# Mutating a minibinder against a tetratricopeptide repeat protein

The target is a tetratricopeptide repeat protein from Oscillatoriales.

Target sequence: RRGEARTLNNIGNVYDSLGEKQQALDYYNQALPLFRAVGDRRGEARTLNNIGNVYDSLGEKQQALDYYNQALPLFRAVGDRR

Starting binder sequence: SAREAVRGMSPEELRDIYRLEREPFERHLREAEEAARRTGEPEARAKVRFLRDILAILEAAAEGRPPPPSD

Modelled complex:
């Protein structure tokens, strides 16, 4: 399940690079619940950040901020274990 | 670029992408090739190059080879 979530996020990154922004979002949105199900906070945070970056590139600044704000506490949680 | 898009991915991750997305990527490539032939648009040609490069990287990973150099 963790490997599947990472693969979906990675596919999203490829579509984002192609300029296929909605398709990238579709893959990221499939990855999120899988990261949550396995408790992978770092993977979830990265995917939320990636979604934010897509919305930012589309000019949707408030939506991008909403996703970045969701990612931020997850990054802090994983950094605290160091 | 295609290499930048997969930067940091392991060979196993690349093989997983190829297994799931080979056919969709090949379809996108055929569509971009048709658009490039029909229109000659730089955007269509850039998409063809990206898709060819990404498939070459993924195929190399599936065969246990290093990625080919970009042109």
């Amino acid at each position: 399940r963790r490997g599947e979530a990472r693969t979906l996020n990675n596919i999203g990154n490829v579509y984002d690079s192609l300029g296929e922004k909605q398709q990238a979002l579709d893959y990221y949105n499939q990855a999120l619940p899988l990261f949550r199900a396995v408790g992978d906070r770092r993977g979830e945070a990265r995917t939320l950040n990636n979604i934010g970056n897509v919305y930012d590139s589309l000019g949707e600044k408030q939506q991008a901020l909403d996703y970045y704000n969701q990612a931020l506490p997850l990054f802090r949680a994983v950094g605290d274990r160091r | 670029s295609a290499r930048e898009a997969v930067r940091g991915m392991s060979p196993e991750e690349l093989r997983d992408i190829y297994r799931l997305e080979r056919e969709p990527f090949e379809r996108h490539l055929r569509e971009a090739e048709e658009a490039a032939r029909r229109t000659g648009e730089p955007e269509a040609r850039a998409k063809v190059r990206f898709l060819r490069d990404i498939l070459a990287i993924l195929e190399a990973a599936a065969e246990g080879r290093p990625p080919p150099p970009s042109d």

Every structure and outcome here is computed, with effects judged by comparing predicted interfaces rather than by measurement.

## Candidate 1: p.Asp16Phe/p.Ile17Tyr

In binder helix 2, Asp16 grazes target Thr7, while Ile17 rests against target Asn10 and Ile11. What happens when both become aromatic?

Prediction: The candidate is expected to be a much weaker binder, so the starting design remains the incumbent, the best so far. No reliable binding arrangement emerges. The rings may be too bulky here, though neither can be blamed alone.

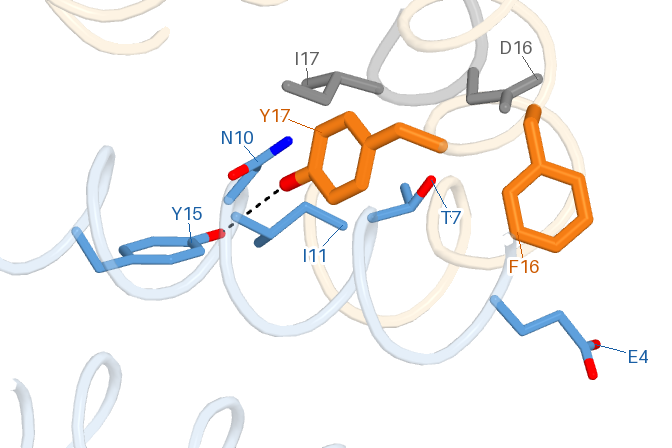
Close-up of p.Asp16Phe/p.Ile17Tyr, with old side chains gray, new ones orange, and target residues, including Thr7, Asn10 and Ile11, blue. In every panel, a dashed line is a polar contact in that particular model; the text counts only contacts that most of the models share.

## Candidate 2: p.Glu13Trp/p.Phe25Val

On the same binder helix, Glu13 forms a salt bridge with target Arg6, and Phe25 lies against target Val14 and Tyr15. How do tryptophan and valine fare in their places?

Prediction: The calculation strongly disfavors the pair and cannot place the binder with confidence. Losing the charge pair, shrinking a hydrophobic contact, or both could be responsible.

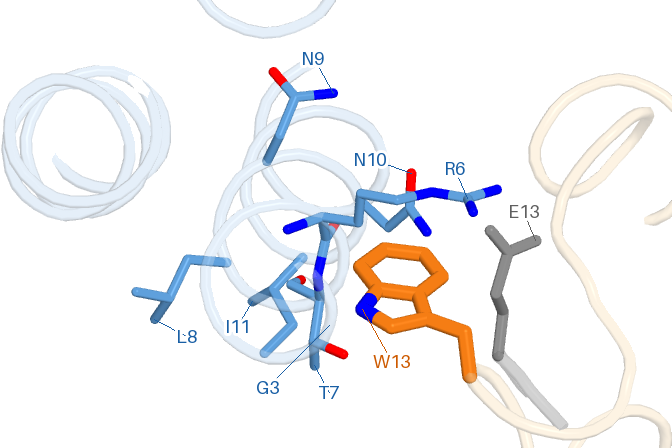
The p.Glu13Trp mutation overlaid on the incumbent's pose, near target Arg6, Thr7 and Asn10.

## Candidate 3: p.Glu13Asp

Binder Glu13 pairs with target Arg6. What follows from keeping its negative charge but shortening it by one methylene group?

Prediction: This mutation is predicted to be helpful and is carried forward in a new incumbent. Asp13 keeps the salt bridge and also nestles against target Arg6, while binder Glu21 gains packing with target Tyr15. The shorter, less flexible acid may hold the charge pair more snugly.

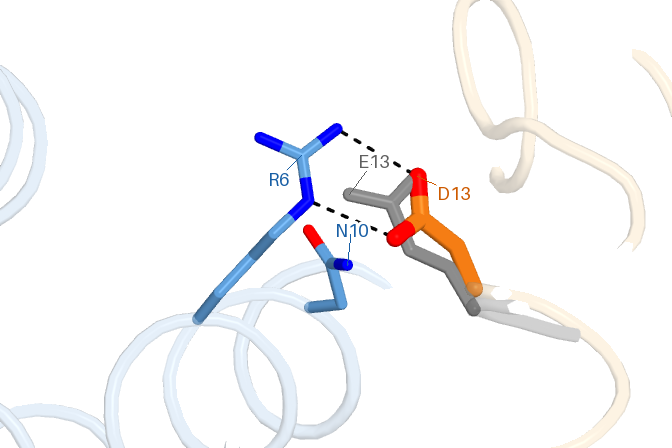
The p.Glu13Asp mutation beside target Arg6 and Asn10.

## Candidate 4: p.Ile17Tyr/p.Glu21Met

Binder Ile17 contacts target Asn10 and Ile11. One helical turn along, Glu21 lies against target Ile11, Tyr15 and Tyr27 and hydrogen-bonds to both tyrosines. What do tyrosine and methionine do here?

Prediction: Together they are predicted to be very harmful, and the binder's placement is uncertain. Tyr17 may crowd the interface, and methionine cannot reproduce the carboxylate's hydrogen bonds, but the effects are not separated.

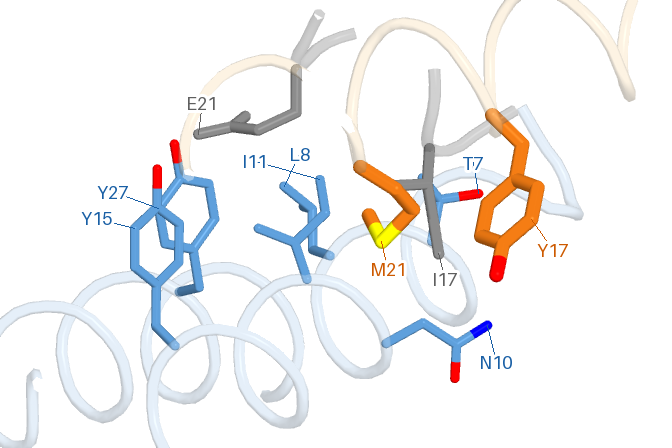
The p.Ile17Tyr/p.Glu21Met pair overlaid on the incumbent's pose, with target Asn10, Ile11, Tyr15 and Tyr27.

## Candidate 5: p.Met9Gln/p.Glu21Phe

Met9, in a binder loop, touches target Asn10, and binder Glu21 hydrogen-bonds to target Tyr15 and Tyr27. What if the first turns polar and the second aromatic?

Prediction: A far weaker binder is expected. The model finds no convincing complex. A rigid ring may fit poorly beside the tyrosine hydroxyls, although the loop mutation could also contribute.

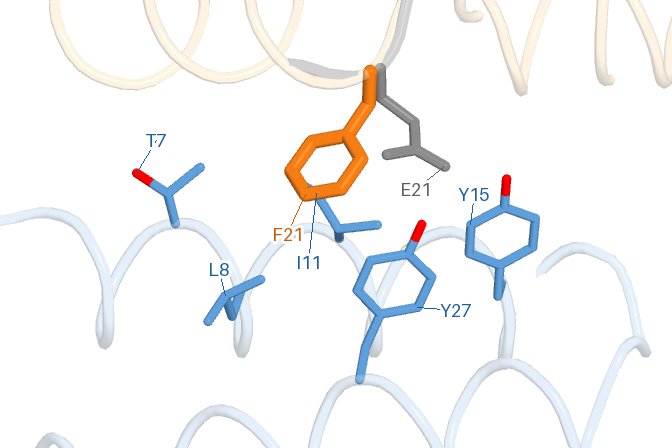
The p.Glu21Phe mutation superimposed on the incumbent's pose, near target Ile11, Tyr15 and Tyr27.

## Candidate 6: p.Phe50Trp

Phe50, in binder helix 3, covers target Val14, Ser17 and Leu18. How does a larger aromatic side chain compare?

Prediction: Tryptophan is heavily disfavored by the calculation. It reaches the same target residues, while binder Glu21 loses its packing against target Tyr15. The extra bulk may shift the binder, but this modest contact change hardly explains so large an effect.

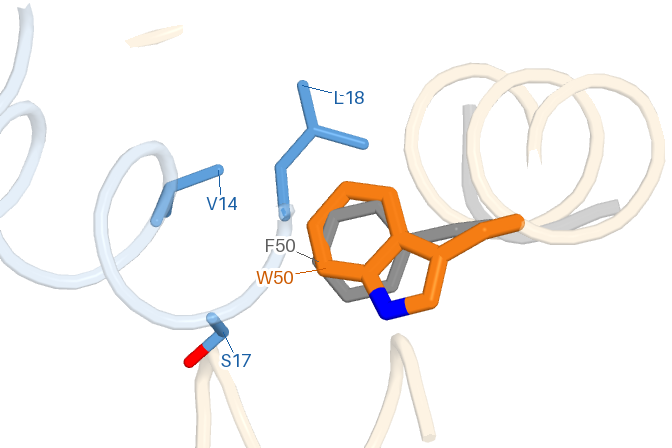
The p.Phe50Trp mutation against target Val14, Ser17 and Leu18.

## Candidate 7: p.Glu21Arg

Binder Glu21 sits against target Ile11 and accepts hydrogen bonds from target Tyr15 and Tyr27. What does reversing its charge do?

Prediction: The swap is predicted to be very harmful. Arg21 still touches target Ile11 and forms a salt bridge with target Glu4, but leaves both tyrosines. Binder Ile17, Phe25 and His28 gain contacts with target Thr7, Ile11 and Glu20, respectively, while binder Leu51 loses target Leu18. The new contacts apparently cannot make up for those lost.

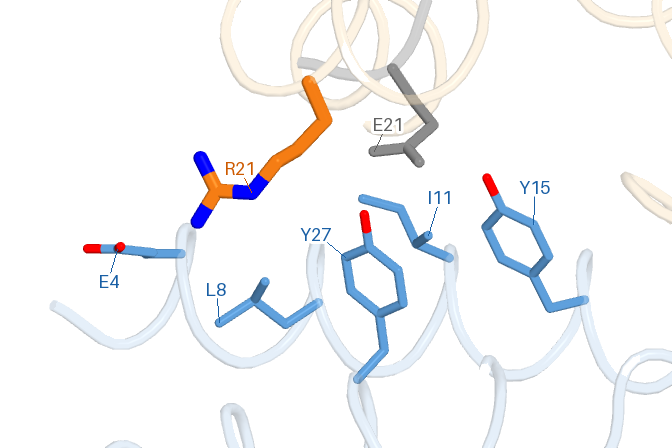
The p.Glu21Arg mutation among target Glu4, Ile11, Tyr15 and Tyr27.

## Candidate 8: p.Asp16Lys/p.Ile17Val

In the incumbent, Asp16 leans on target Thr7, and Ile17 on target Asn10 and Ile11. What comes of a positive charge at 16 and a smaller branched residue at 17?

Prediction: This candidate is expected to be a weaker binder. Lys16 only brushes target Gly3 and Thr7, and Val17 keeps target Ile11 but loses Asn10. Looser packing at either position may account for the result.

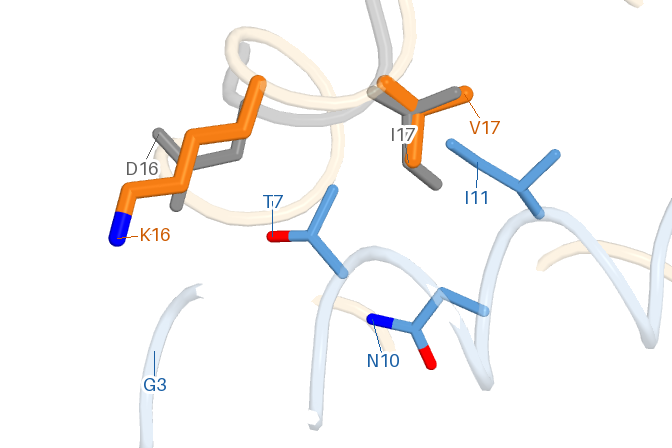
The p.Asp16Lys/p.Ile17Val pair with target Gly3, Thr7, Asn10 and Ile11.

## Candidate 9: p.Ala5Thr/p.Glu21Met/p.Phe50Met/p.Leu51Ile

Ala5, in binder helix 1, skims target Ser17, and binder Glu21 bonds to target Tyr15 and Tyr27. In binder helix 3, Phe50 covers target Val14, Ser17 and Leu18, and Leu51 also meets that leucine. What is the net effect of changing all four?

Prediction: The set is predicted to be harmless but no real improvement, so the incumbent stays. Thr5 contacts target Val14 and Ser17, hydrogen-bonding to the serine. Met21 keeps the glutamate's packing without its hydrogen bonds, and Met50 and Ile51 touch only target Leu18. Binder His28 moves from target Tyr15 to a hydrogen bond with target Glu20, and binder Ile54 replaces Lys47 against target Leu18. Gains plausibly offset losses.

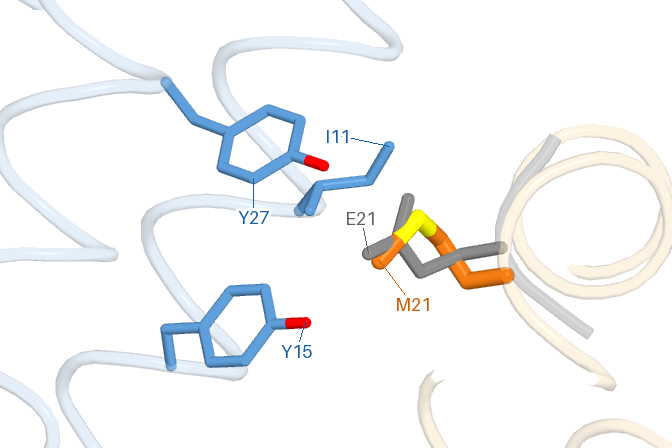
The p.Glu21Met mutation beside target Ile11, Tyr15 and Tyr27.

## Candidate 10: p.Asp13His/p.Leu51Ile

Binder Asp13 makes the salt bridge to target Arg6, and binder Leu51 touches target Leu18. How do histidine and isoleucine perform?

Prediction: The calculation strongly disfavors them, yielding no dependable binding geometry. Because candidate 9 tolerates Ile51, the lost negative charge is the likelier cause, although it is not tested alone.

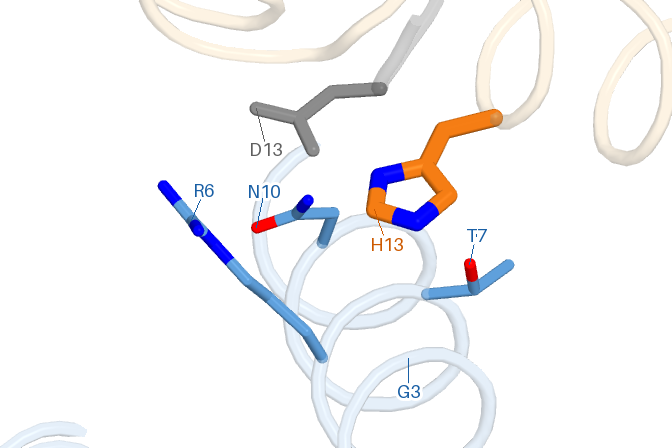
The p.Asp13His mutation near target Gly3, Arg6, Thr7 and Asn10.

## Candidate 11: p.Leu20Val/p.Ala46Arg

Leu20, in binder helix 2, contacts target Ile11, whereas Ala46, in helix 3, has no lasting contact with the target. What happens with valine and arginine in their places?

Prediction: The candidate is expected to be a stronger binder and becomes the incumbent, adding both mutations to Asp13. Val20 still meets target Ile11, and Arg46 finds no consistent target partner. The contacts do not explain the gain or show which mutation provides it.

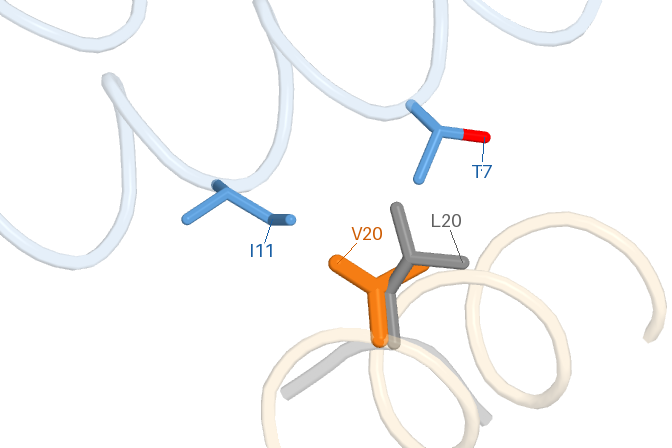
The p.Leu20Val mutation next to target Thr7 and Ile11.

## Candidate 12: p.Glu21Asp

Binder Glu21 lies against target Ile11, Tyr15 and Tyr27, hydrogen-bonding to the last two. What does shortening this acid do?

Prediction: The mutation is predicted to be harmful. Asp21 retains the hydrogen bonds but loses packing against target Tyr15, while binder Val20 picks up target Thr7. Glutamate's extra length probably lets it bond and pack at once.

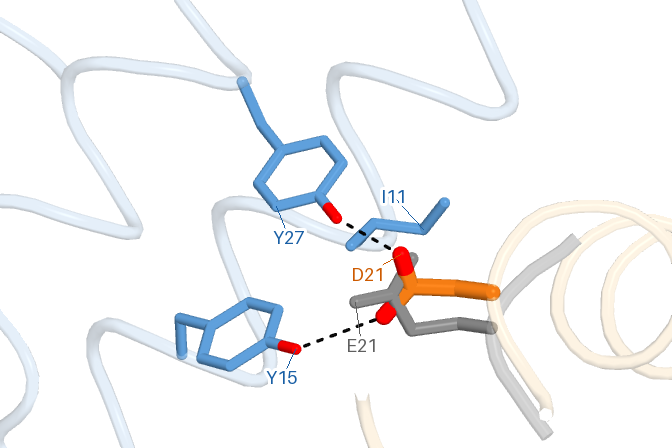
The p.Glu21Asp mutation with target Ile11, Tyr15 and Tyr27.

## Candidate 13: p.Glu21Arg/p.Phe25Tyr

Binder Glu21 bonds to target Tyr15 and Tyr27, and binder Phe25 rests on target Val14 and Tyr15. What if arginine at 21 comes with an added ring hydroxyl at 25?

Prediction: A much weaker binder is expected, with no trustworthy model of the complex. Arg21 is strongly disfavored by itself in candidate 7 and could suffice here, leaving the effect of Tyr25 unknown.

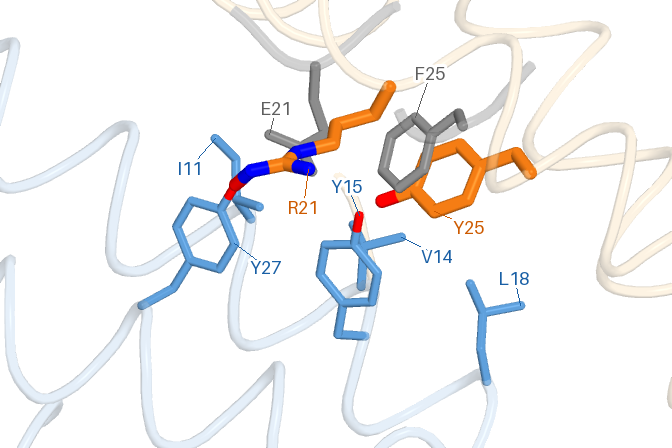
The p.Glu21Arg/p.Phe25Tyr pair near target Ile11, Val14, Tyr15 and Tyr27.

## Candidate 14: p.Ser10Thr/p.Pro24Ala/p.His28Arg/p.Ala32Val

In the incumbent's helix 2, Pro24 lightly touches target Tyr15, while His28 lies against that tyrosine and hydrogen-bonds to it and to target Gln23. Binder Ser10, in a loop, and Ala32, in helix 2, make no persistent target contact. How do these four mutations fare together?

Prediction: The calculation favors the set, and all four pass into the new incumbent. Arg28 trades the histidine's partners for packing and a salt bridge with target Glu20. Ala24 still grazes target Tyr15, Thr10 and Val32 remain without steady partners, and binder Val20 gains target Thr7. The charge pair may help, as may removing a proline from a helix, but no mutation is isolated.

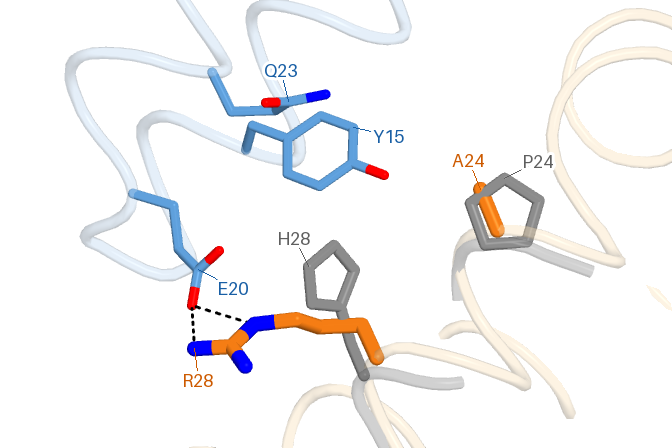
The p.Pro24Ala/p.His28Arg mutations beside target Tyr15, Glu20 and Gln23.

## Candidate 15: p.Ala5Gly

Ala5, in binder helix 1, makes only glancing contact with target Ser17. What follows from removing its methyl group?

Prediction: Glycine is predicted to be very harmful, and the binder is no longer placed reliably. So slight a contact does not explain this. Glycine's flexibility may instead destabilize the helix.

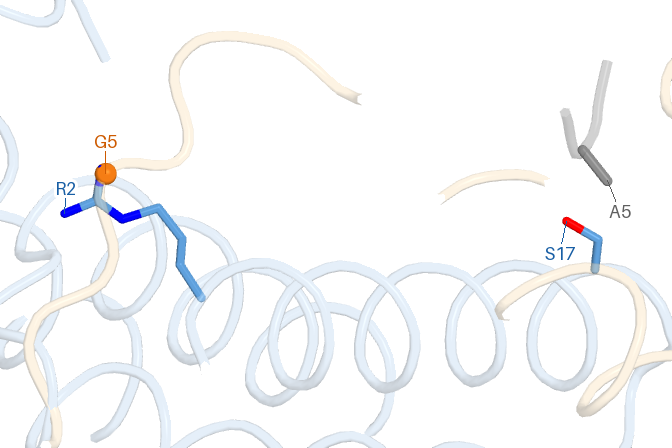
The p.Ala5Gly mutation overlaid on the incumbent's pose, with target Arg2 and Ser17.

## Candidate 16: p.Ile17Val/p.Ala24Val/p.Lys47Leu/p.Leu51Gly

Binder Ile17 contacts target Asn10 and Ile11, and binder Ala24 brushes target Tyr15. In binder helix 3, Lys47 and Leu51 touch target Leu18, with Lys47 also forming a salt bridge to target Glu20. What results from replacing all four?

Prediction: This combination is strongly disfavored by the calculation, and no clear binding mode appears. It removes a charge pair, trims hydrophobic side chains and puts glycine in a helix, any of which could contribute.

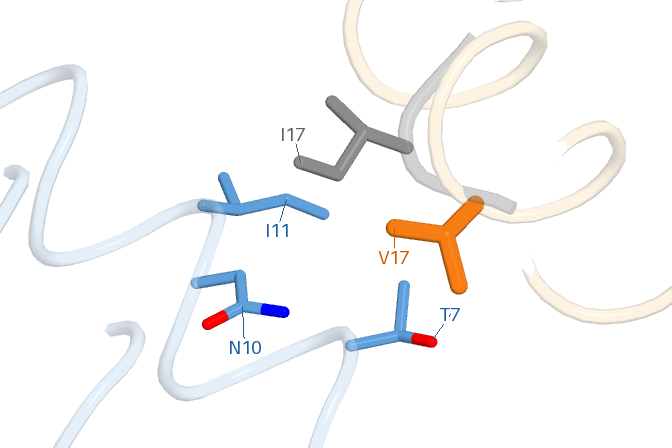
The p.Ile17Val mutation superimposed on the incumbent's pose, near target Thr7, Asn10 and Ile11.

## Candidate 17: p.Ile17Ser

Binder Ile17 sits against target Asn10 and Ile11. How does a small polar side chain do there?

Prediction: The candidate is expected to be a far weaker binder, and its position on the target is unresolved. Serine probably lacks the nonpolar bulk to cover target Ile11. As the only mutation, it points directly to the importance of position 17.

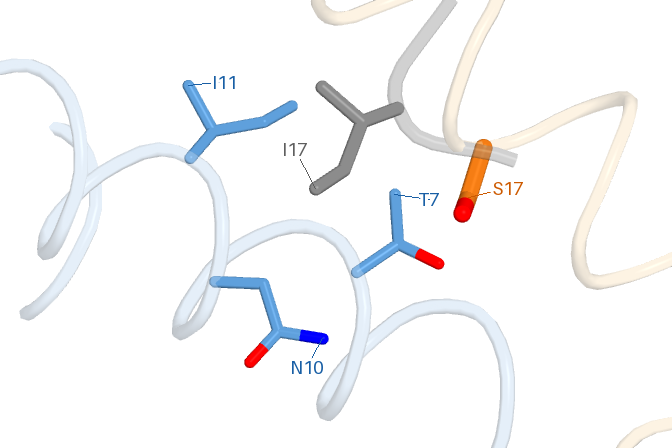
The p.Ile17Ser mutation laid over the incumbent's pose, beside target Thr7, Asn10 and Ile11.

## Candidate 18: p.Ala5Gln/p.Glu21Leu

Binder Ala5 skims target Ser17, while binder Glu21 touches target Ile11 and bonds to target Tyr15 and Tyr27. What do glutamine and leucine bring?

Prediction: The pair is predicted to be very harmful, with no credible docking arrangement. Leucine cannot hydrogen-bond to the tyrosines and may adapt less readily than methionine, though Gln5 could share the blame.

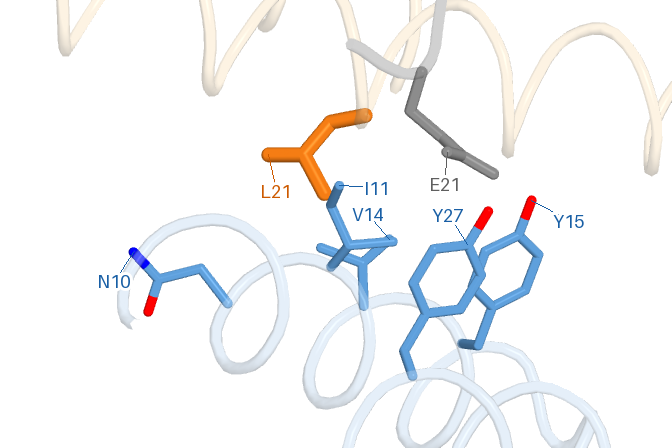
The p.Glu21Leu mutation overlaid on the incumbent's pose, among target Ile11, Tyr15 and Tyr27.

## The final design and what the target wants

Candidate 14 is the best overall and is expected to be a much stronger binder than the starting design. It carries p.Ser10Thr/p.Glu13Asp/p.Leu20Val/p.Pro24Ala/p.His28Arg/p.Ala32Val/p.Ala46Arg, and its interface is predicted with confidence.

Final binder sequence: SAREAVRGMTPEDLRDIYRVEREAFERRLREVEEAARRTGEPEARRKVRFLRDILAILEAAAEGRPPPPSD

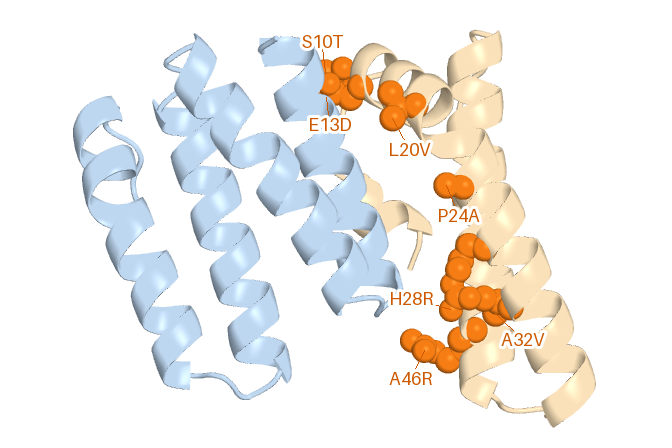
The whole final complex, with the target pale blue, the binder pale orange, and side chains that differ from the start as orange spheres.

The predictions favor a closely fitted hydrophobic center. Binder Ile17 and Val20 cover target Ile11, while binder Phe25, Phe50, Leu51 and Ile54 cover the patch formed by target Val14, Tyr15 and Leu18. Size appears to matter: every candidate replacing Ile17 fares worse, and phenylalanine is much preferred to tryptophan at 50.

Around that center, they favor polar side chains of matching charge and length. Aspartate at binder position 13 suits target Arg6, whereas the longer glutamate at 21 suits target Tyr15 and Tyr27. Methionine at 21 is tolerated only in one combination, where other contacts form. Binder Arg28 and Lys47 offer positive charges to target Glu20, although neither is tested alone.

The predictions argue against arginine or aspartate at binder position 21, serine at 17, tryptophan at 50 and glycine at 5. With less certainty, because other mutations accompany them, they also discourage losing the acid at 13 and placing aromatic rings at 17 or 21.